User: The target is a lectin-like protein from Uranotaenia lowii: MQSKVCVLLLAALVSSVASAPEKSSRVINPYVDMKVTRDFWGAWRYCESQGMQMPTITSDVDFNNYRLAISADMNGNWWIGAVDFGASPGSFVWITNGKGVSSPSGYTNWYPNEPNNLNGVERCMELRTQFWNDADCSLQRNVVCQQKTTC

The starting design is a 63-residue minibinder: MDFEDFDELSDIITEKVSEMKDNPNAKDIEEIVKYIREEVGDDKDMVAAAEKLLLQRLQEVIQ

Structure prediction before any mutation:
């Protein structure tokens, strides 16, 4: 049972005066470049150890915020919080909620012809340059964590 | 795969994840995924069920 209440956890929050609450949501980018590299499972453990989660990206807005968080090194490779645990190759799901990567919005940003599960070992999702790619989960990639939404 | 075979697979997956204790890692997890595919074969619904179980067990250990 999740018992968390509405608590803002972002350290870099820039807040407006609260007398006008309507657009306060523009205040935070939930994605944080953790400045470390790990394999996928180590990245997951690291994010959780920091009270965060692996990145879930379901819209252009989410992806733009993710890219803003890593904008200093767009040529690197970065983990995205999804794995290929599905009925067929390329059936990626978010590790945060178990839902399919394209569900429900249909939003994805794969390279053309990806994911292809080449060699049967590329079961994890990464950002490579500007598109999503399936990658070997044992590779060392840069870690982005996502602040958990409370309330 | 019938009900009893999936129960055995489920128990094996659960045990394999628990044996990793606090250190789930790519090598051990990939071995479990390969094991699932070898045991279940082309039954897509059963592969999905087993991999969903694996993810649930990993969530329990990591989160």
């Amino acid at each position: 049972m999740q018992s968390k209440v509405c608590v803002l956890l972002l350290a870099a929050l820039v807040s407006s005066v609260a007398s006008a609450p309507e657009k306060s949501s523009r205040v935070i980018n939930p994605y944080v470049d953790m400045k470390v590299t790990r394999d996928f499972w180590g990245a997951w453990r690291y994010c959780e150890s920091q009270g965060m989660q692996m990145p879930t990206i379901t819209s252009d807005v989410d992806f733009n915020n993710y890219r803003l968080a890593i904008s200093a090194d767009m040529n690197g490779n970065w983990w995205i919080g999804a794995v290929d645990f599905g009925a067929s190759p390329g059936s990626f799901v978010w590790i945060t909620n178990g839902k399919g990567v394209s569900s429900p919005s249909g939003y994805t940003n794969w390279y053309p012809n990806e994911p292809n599960n080449l060699n049967g070992v590329e079961r994890c999702m990464e950002l490579r340059t500007q598109f999503w790619n399936d990658a070997d989960c044992s590779l060392q990639r840069n870690v982005v964590c996502q602040q958990k939404t409370t309330c | 795969m019938d009900f009893e075979d999936f129960d055995e697979l489920s128990d094996i997956i659960t045990e394999k994840v628990s044996e990793m204790k606090d250190n789930p890692n790519a090598k051990d997890i990939e071995e479990i995924v390969k094991y699932i595919r070898e045991e279940v074969g082309d039954d897509k619904d059963m592969v999905a069920a087993a991999e969903k179980l694996l993810l649930q067990r990993l969530q329990e250990v990591i989160q």

Where does it sit?

Reply: The binder's helix 3 lies across a hydrophobic patch formed by the target's W41, W44, F85 and I95. Helix 2 runs alongside, near target R123 and D136, and the loop before it reaches target R45. All structures and outcomes here come from computation rather than measurement. Each mutant is compared with the template, the best design so far.

User: What does L55F+I62L do?

Reply: In helix 3, L55 rests on target W44, F85 and I95, and I62 on W44, R45 and E48. The pair is predicted to impair binding severely. No reliable pose emerges, so contacts cannot explain the loss.

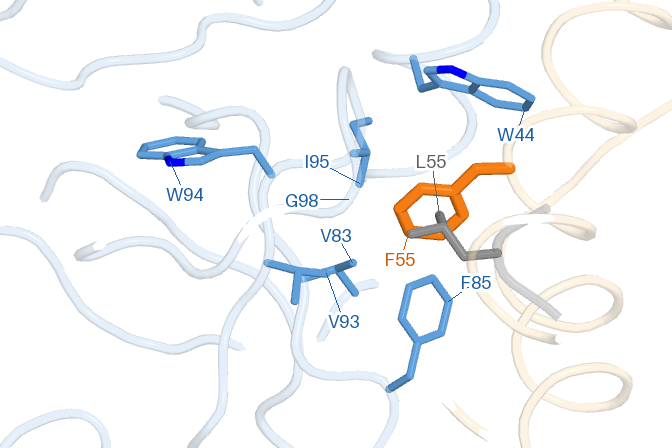
L55F is shown near target W44, F85 and I95, with the old side chain gray, the new one orange and target residues blue. Here and below, any dashes link polar atoms that lie close in one sampled model; the text goes by what most predictions agree on, which may be fewer bonds.

User: And I29V+V33T?

Reply: These helix 2 residues touch target W41 and F85, respectively. Predicted affinity is higher, and this becomes the template. V29 reaches both rings while T33 stays against F85, so the smaller valine may let the helix settle closer.

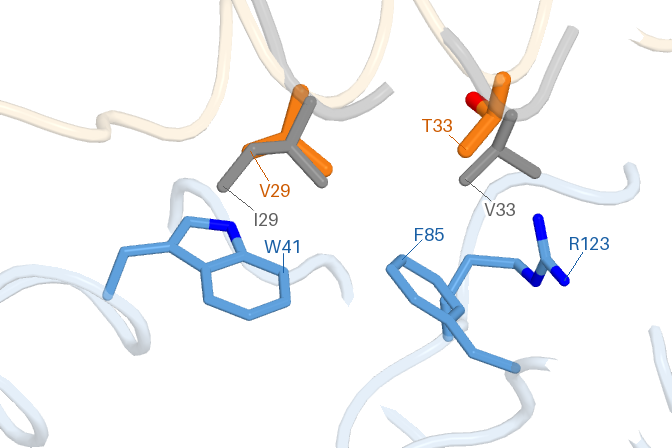
I29V+V33T is shown with target W41, F85 and R123.

User: What about D22Y+Q59R?

Reply: Loop residue D22 grazes target R45, while Q59 in helix 3 lies against W44 and hydrogen-bonds to the I95 backbone. The result is a predicted loss. Both replacements keep those contacts, but binder L55 leaves target I95, suggesting disturbed packing nearby.

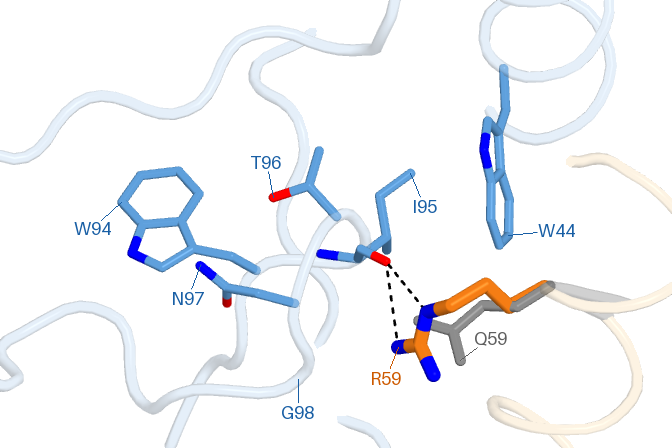
Q59R is shown beside target W44 and I95.

User: How does E30R+V47H fare?

Reply: E30 in helix 2 sits near the like-charged target D136, and V47 in helix 3 has no lasting contact. This mutant is predicted to improve binding and is carried forward. R30 meets target V121 and forms a salt bridge with E122, H47 touches A87, and binder T33 trades F85 for a hydrogen bond to E122. The binder's loop loses its bonds to R45. Replacing repulsion with attraction plausibly helps, though neither mutation is isolated.

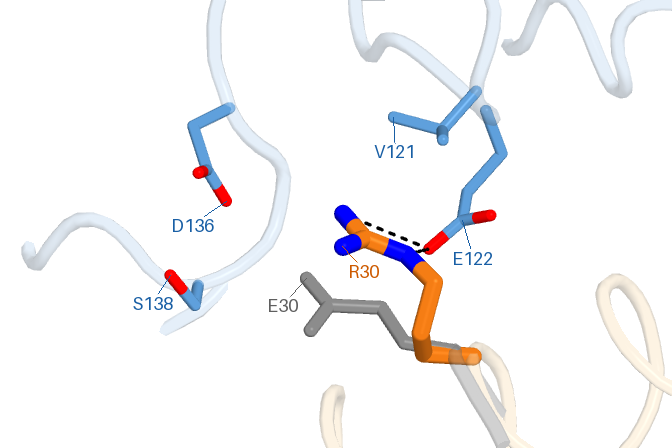
E30R is shown with target V121, E122 and D136.

User: What happens with E51D alone?

Reply: E51 in helix 3 contacts target F85 and A87, hydrogen-bonding to the G86 and A87 backbones. Shortening it gives a predicted gain, so D51 joins the template. It keeps F85 and the A87 bond, while binder R30 adds a salt bridge to D136 and the loop regains its bonds to R45. The shorter acid probably fits this target loop more comfortably.

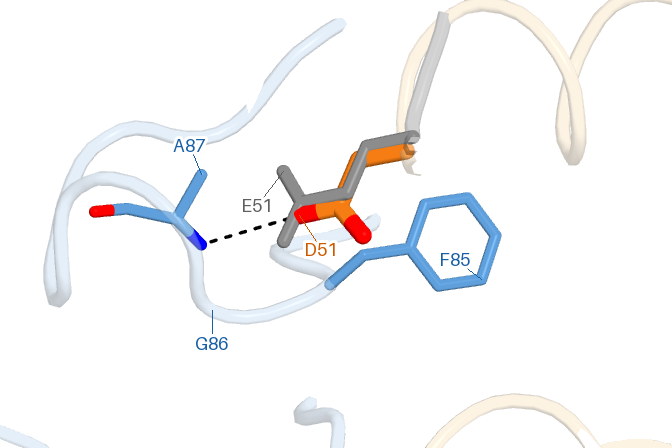
E51D is shown against target F85, G86 and A87.

User: And A48E?

Reply: A48 in helix 3 only brushes target A87. Predicted affinity is essentially unchanged, and the template stays. Glutamate touches A87 and hydrogen-bonds to S88, perhaps gaining only as much as it gives up with water.

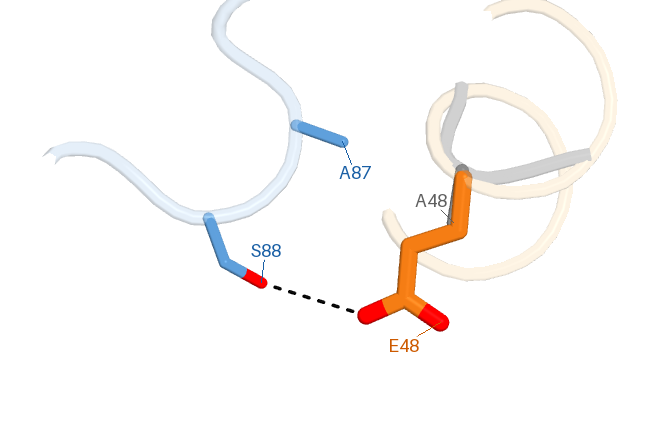
A48E is shown with target A87 and S88.

User: What does H47L+Q59I do?

Reply: H47 touches target A87, and Q59 has its W44 contact and I95 backbone bond. Predicted affinity is lower. Both new side chains keep the packing, but isoleucine cannot supply that hydrogen bond, a likely contributor.

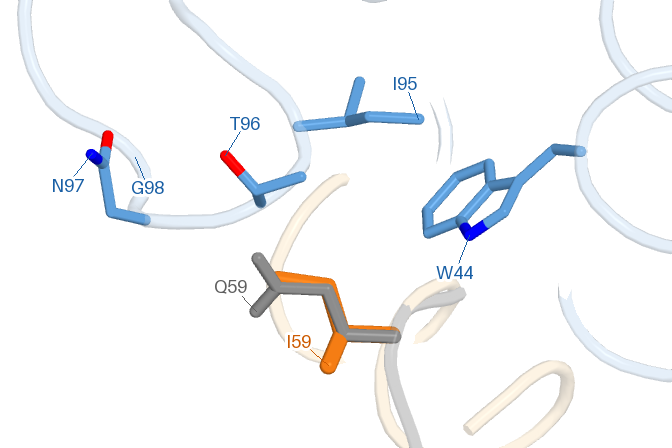
Q59I is shown near target W44 and I95.

User: How about P24Q+L55F?

Reply: P24 in the loop rests on target R45 and bonds to it through its backbone, while L55 sits among W44, F85 and I95. The predicted loss is large. Q24 loses contact, and binder N23 loses its R45 bond. F55 keeps its partners and reaches G98, so a loosened loop, a crowding ring or both may be responsible.

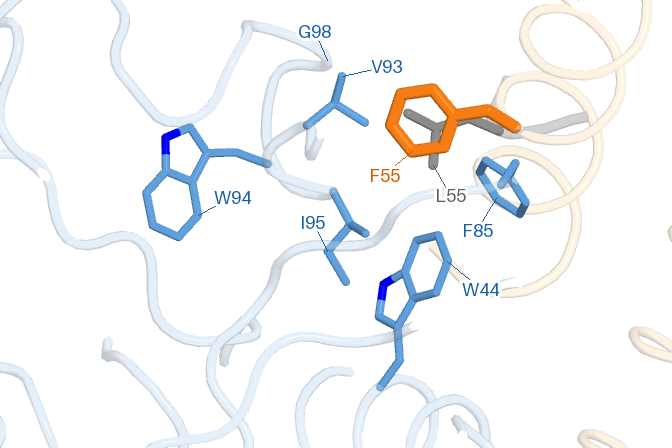
L55F is shown among target W44, F85, I95 and G98.

User: And L58Y+Q63R?

Reply: L58 in helix 3 lies against target W41 and W44, and the terminal Q63 against W44 and E48. Together the mutations are predicted to impair binding greatly. Y58 adds a bond to the W41 backbone, but R63 hardly reaches E48, and binder N23, D51 and Q59 lose hydrogen bonds. Accommodating tyrosine may strain the rest of the interface.

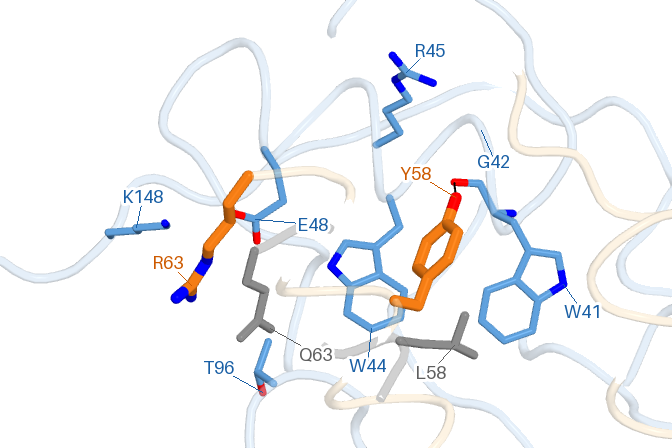
L58Y+Q63R is shown with target W41, W44 and E48.

User: What about R37K?

Reply: R37 in helix 2 touches target G120 and bonds to its backbone. Predicted binding holds level, so the template keeps arginine. Lysine retains the contact without the bond, which suggests that bond is worth little.

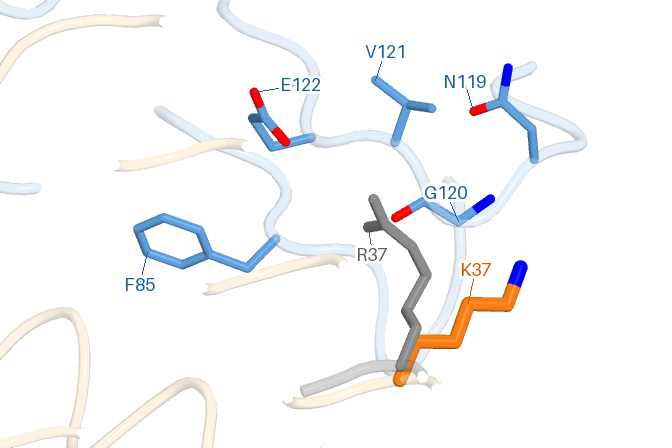
R37K is shown near target G120.

User: What comes of V40A+I62M?

Reply: V40 in helix 2 makes no steady contact, while I62 meets target W44, R45 and E48. Predicted affinity is higher, and both mutations enter the template. M62 spans W41, W44 and R45. Target R45 now bonds to the backbones of binder K21, V61 and M62 instead of N23 and P24, and binder R30 loses its D136 bridge. Methionine's flexible reach may suit the tryptophans, although A40, still out of contact, could contribute indirectly.

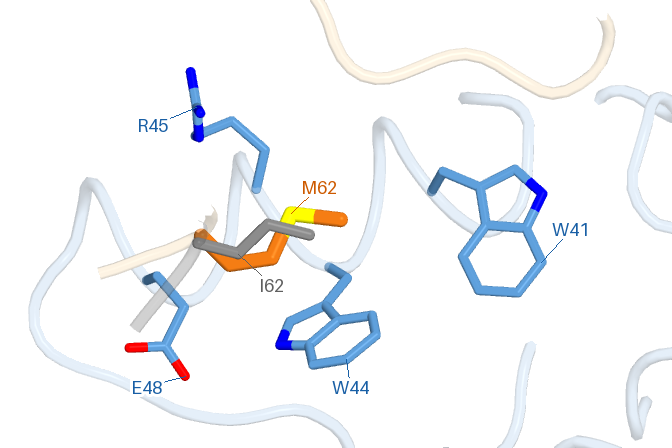
I62M is shown with target W41, W44, R45 and E48.

User: And N25V?

Reply: N25 in the loop only skims target D39 and W41. The mutation brings a large predicted loss. Valine makes no stable contact, binder A26 loses its backbone bond to D39, and R30 leaves V121. Asparagine may support the turn that positions helix 2.

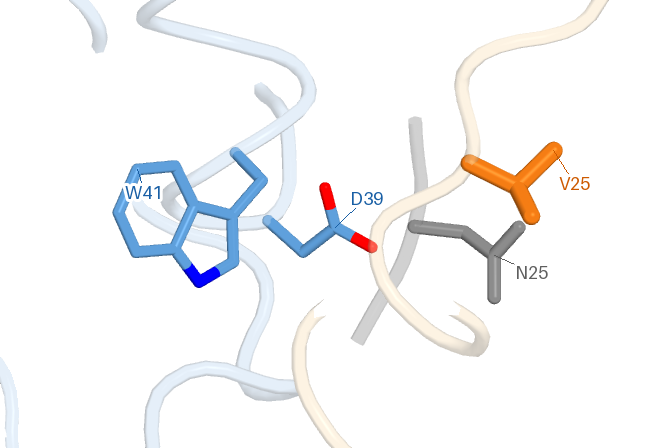
N25V is shown near target D39 and W41.

User: How does R30Y+L58E fare?

Reply: R30 touches target V121 and pairs with E122, while L58 contacts W41, W44 and F85. Predicted affinity is far lower, with no dependable pose. Removing a salt bridge and putting a charge among aromatic rings could both be costly.

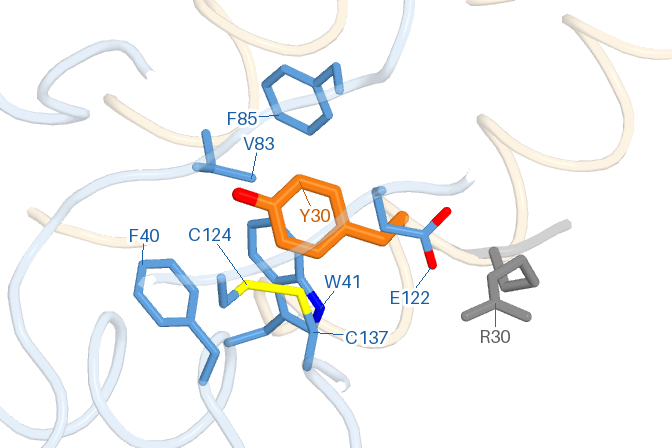
R30Y is laid onto the template's pose near target W41, F85 and E122.

User: What about V29G+T33I?

Reply: V29 rests on target W41, and T33 hydrogen-bonds to E122. This pair is predicted to impair binding sharply. The pose shifts, with G29 scarcely reaching W41 and I33 touching F85 and E122 without the bond. Lost packing, the missing hydroxyl and glycine's tendency to loosen helices may all matter.

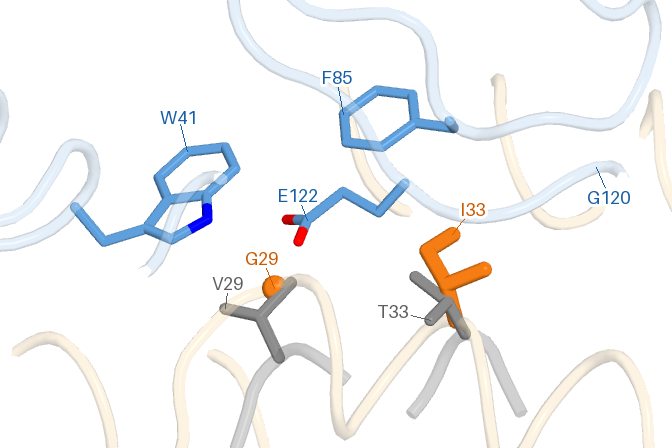
V29G+T33I is shown with target W41, F85 and E122.

User: And R30M+L55M?

Reply: R30 holds the salt bridge to target E122, and L55 contacts W44, F85 and I95. The outcome is a predicted loss. M30 merely grazes E122, and M55 misses W44, either of which could account for it.

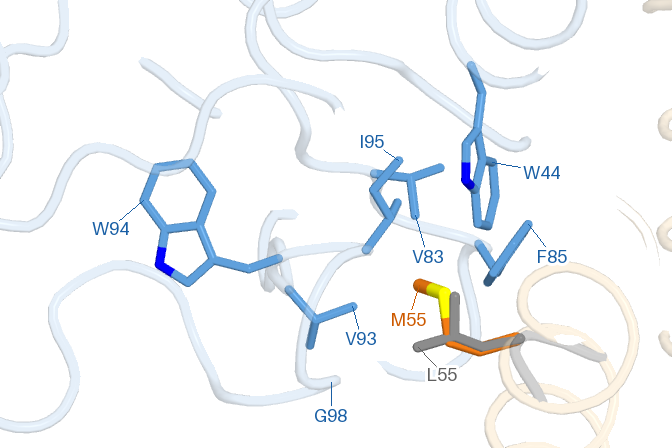
L55M is shown among target W44, F85 and I95.

User: What does L55F+L58H do?

Reply: Between them, these leucines cover target W41, W44, F85 and I95. Predicted affinity falls steeply. There is no trustworthy pose to inspect, but rigid rings may fit this patch poorly.

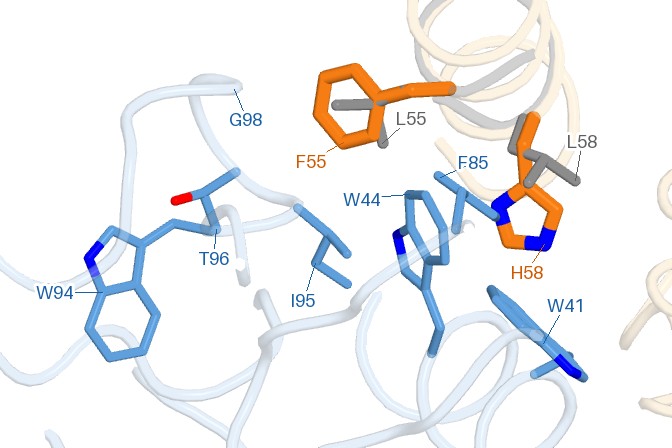
L55F+L58H is laid onto the template's pose beside target W41, W44, F85 and I95.

User: How about L55I+Q59V?

Reply: Both old residues touch target W44, with L55 also on F85 and I95, and Q59 bonded to the I95 backbone. A large loss is predicted. I55 keeps only F85, and V59 only W44. Branching near the backbone probably spoils the fit, and valine cannot replace the hydrogen bond.

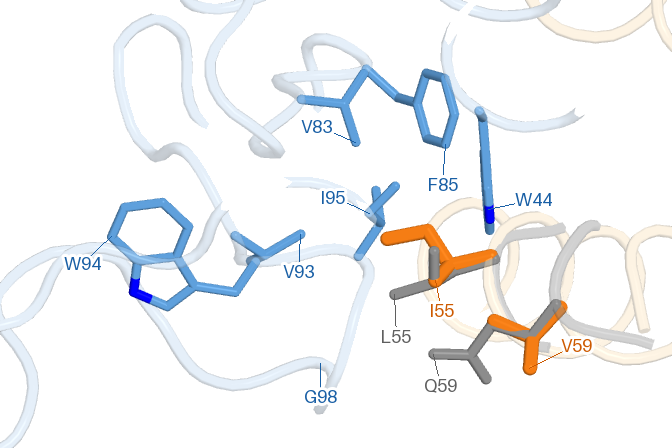
L55I+Q59V is shown with target W44, F85 and I95.

User: And V61L+M62K?

Reply: Both backbones bond to target R45 at the end of helix 3, and M62 lies across W41, W44 and R45. Predicted affinity is much lower. L61 touches W44, but K62 finds no steady partner and binder L55 leaves W44. Lysine's charge likely suits neither the hydrophobic patch nor the positive R45.

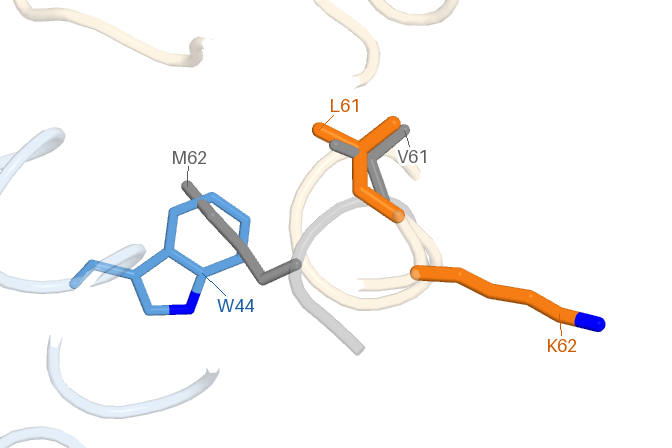
V61L+M62K is shown near target W44, with the old binder laid onto the new pose.

User: What happens with R37E?

Reply: In this template, R37 only brushes target G120 and V121. Predicted binding is about the same, and the mutation is not kept. E37 just reaches N119, so this position seems too peripheral for charge to matter.

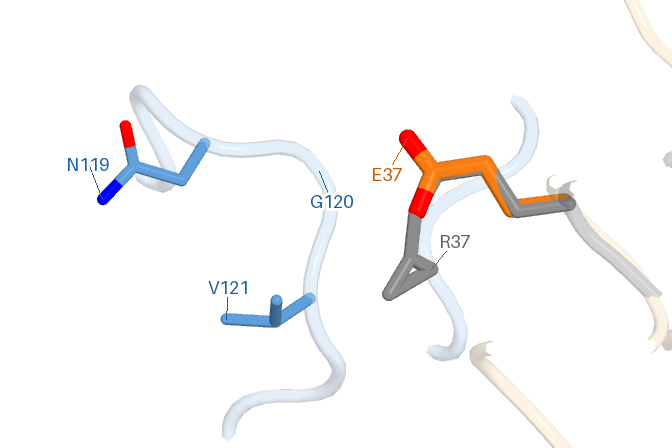
R37E is shown near target N119, G120 and V121.

User: Which design comes out best?

Reply: The one carrying I29V+E30R+V33T+V40A+V47H+E51D+I62M, with a confidently modelled interface and a large predicted gain over the start.

Its sequence is: MDFEDFDELSDIITEKVSEMKDNPNAKDVREITKYIREEAGDDKDMHAAADKLLLQRLQEVMQ

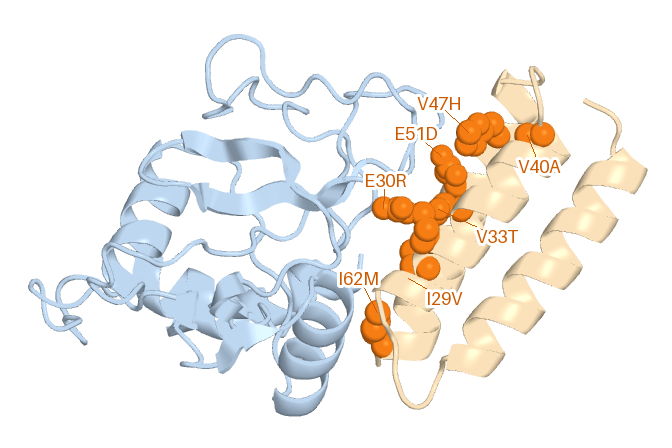
The final complex has the target in pale blue and the binder in pale orange, with side chains that differ from the start as orange spheres.

User: What does this target want from a binder?

Reply: The predictions favor nonaromatic hydrophobic side chains over the target's W41, W44, F85 and I95: leucines at binder positions 55 and 58, methionine at 62 and valine at 29. Around that core, they favor binder R30 and T33 facing target E122, a short acid at 51 bonding to the A87 backbone, and Q59 bonding to the I95 backbone. Binder N25 is worth keeping despite its slight contact, whereas positions 37 and 48 tolerate the changes tried.

They disfavor rings or charges in place of the core leucines, even isoleucine or methionine at 55, lysine at 62, glycine at 29, and hydrophobic replacements at 30, 33 and 59. Most of these preferences come from paired mutations, so individual contributions remain inferences.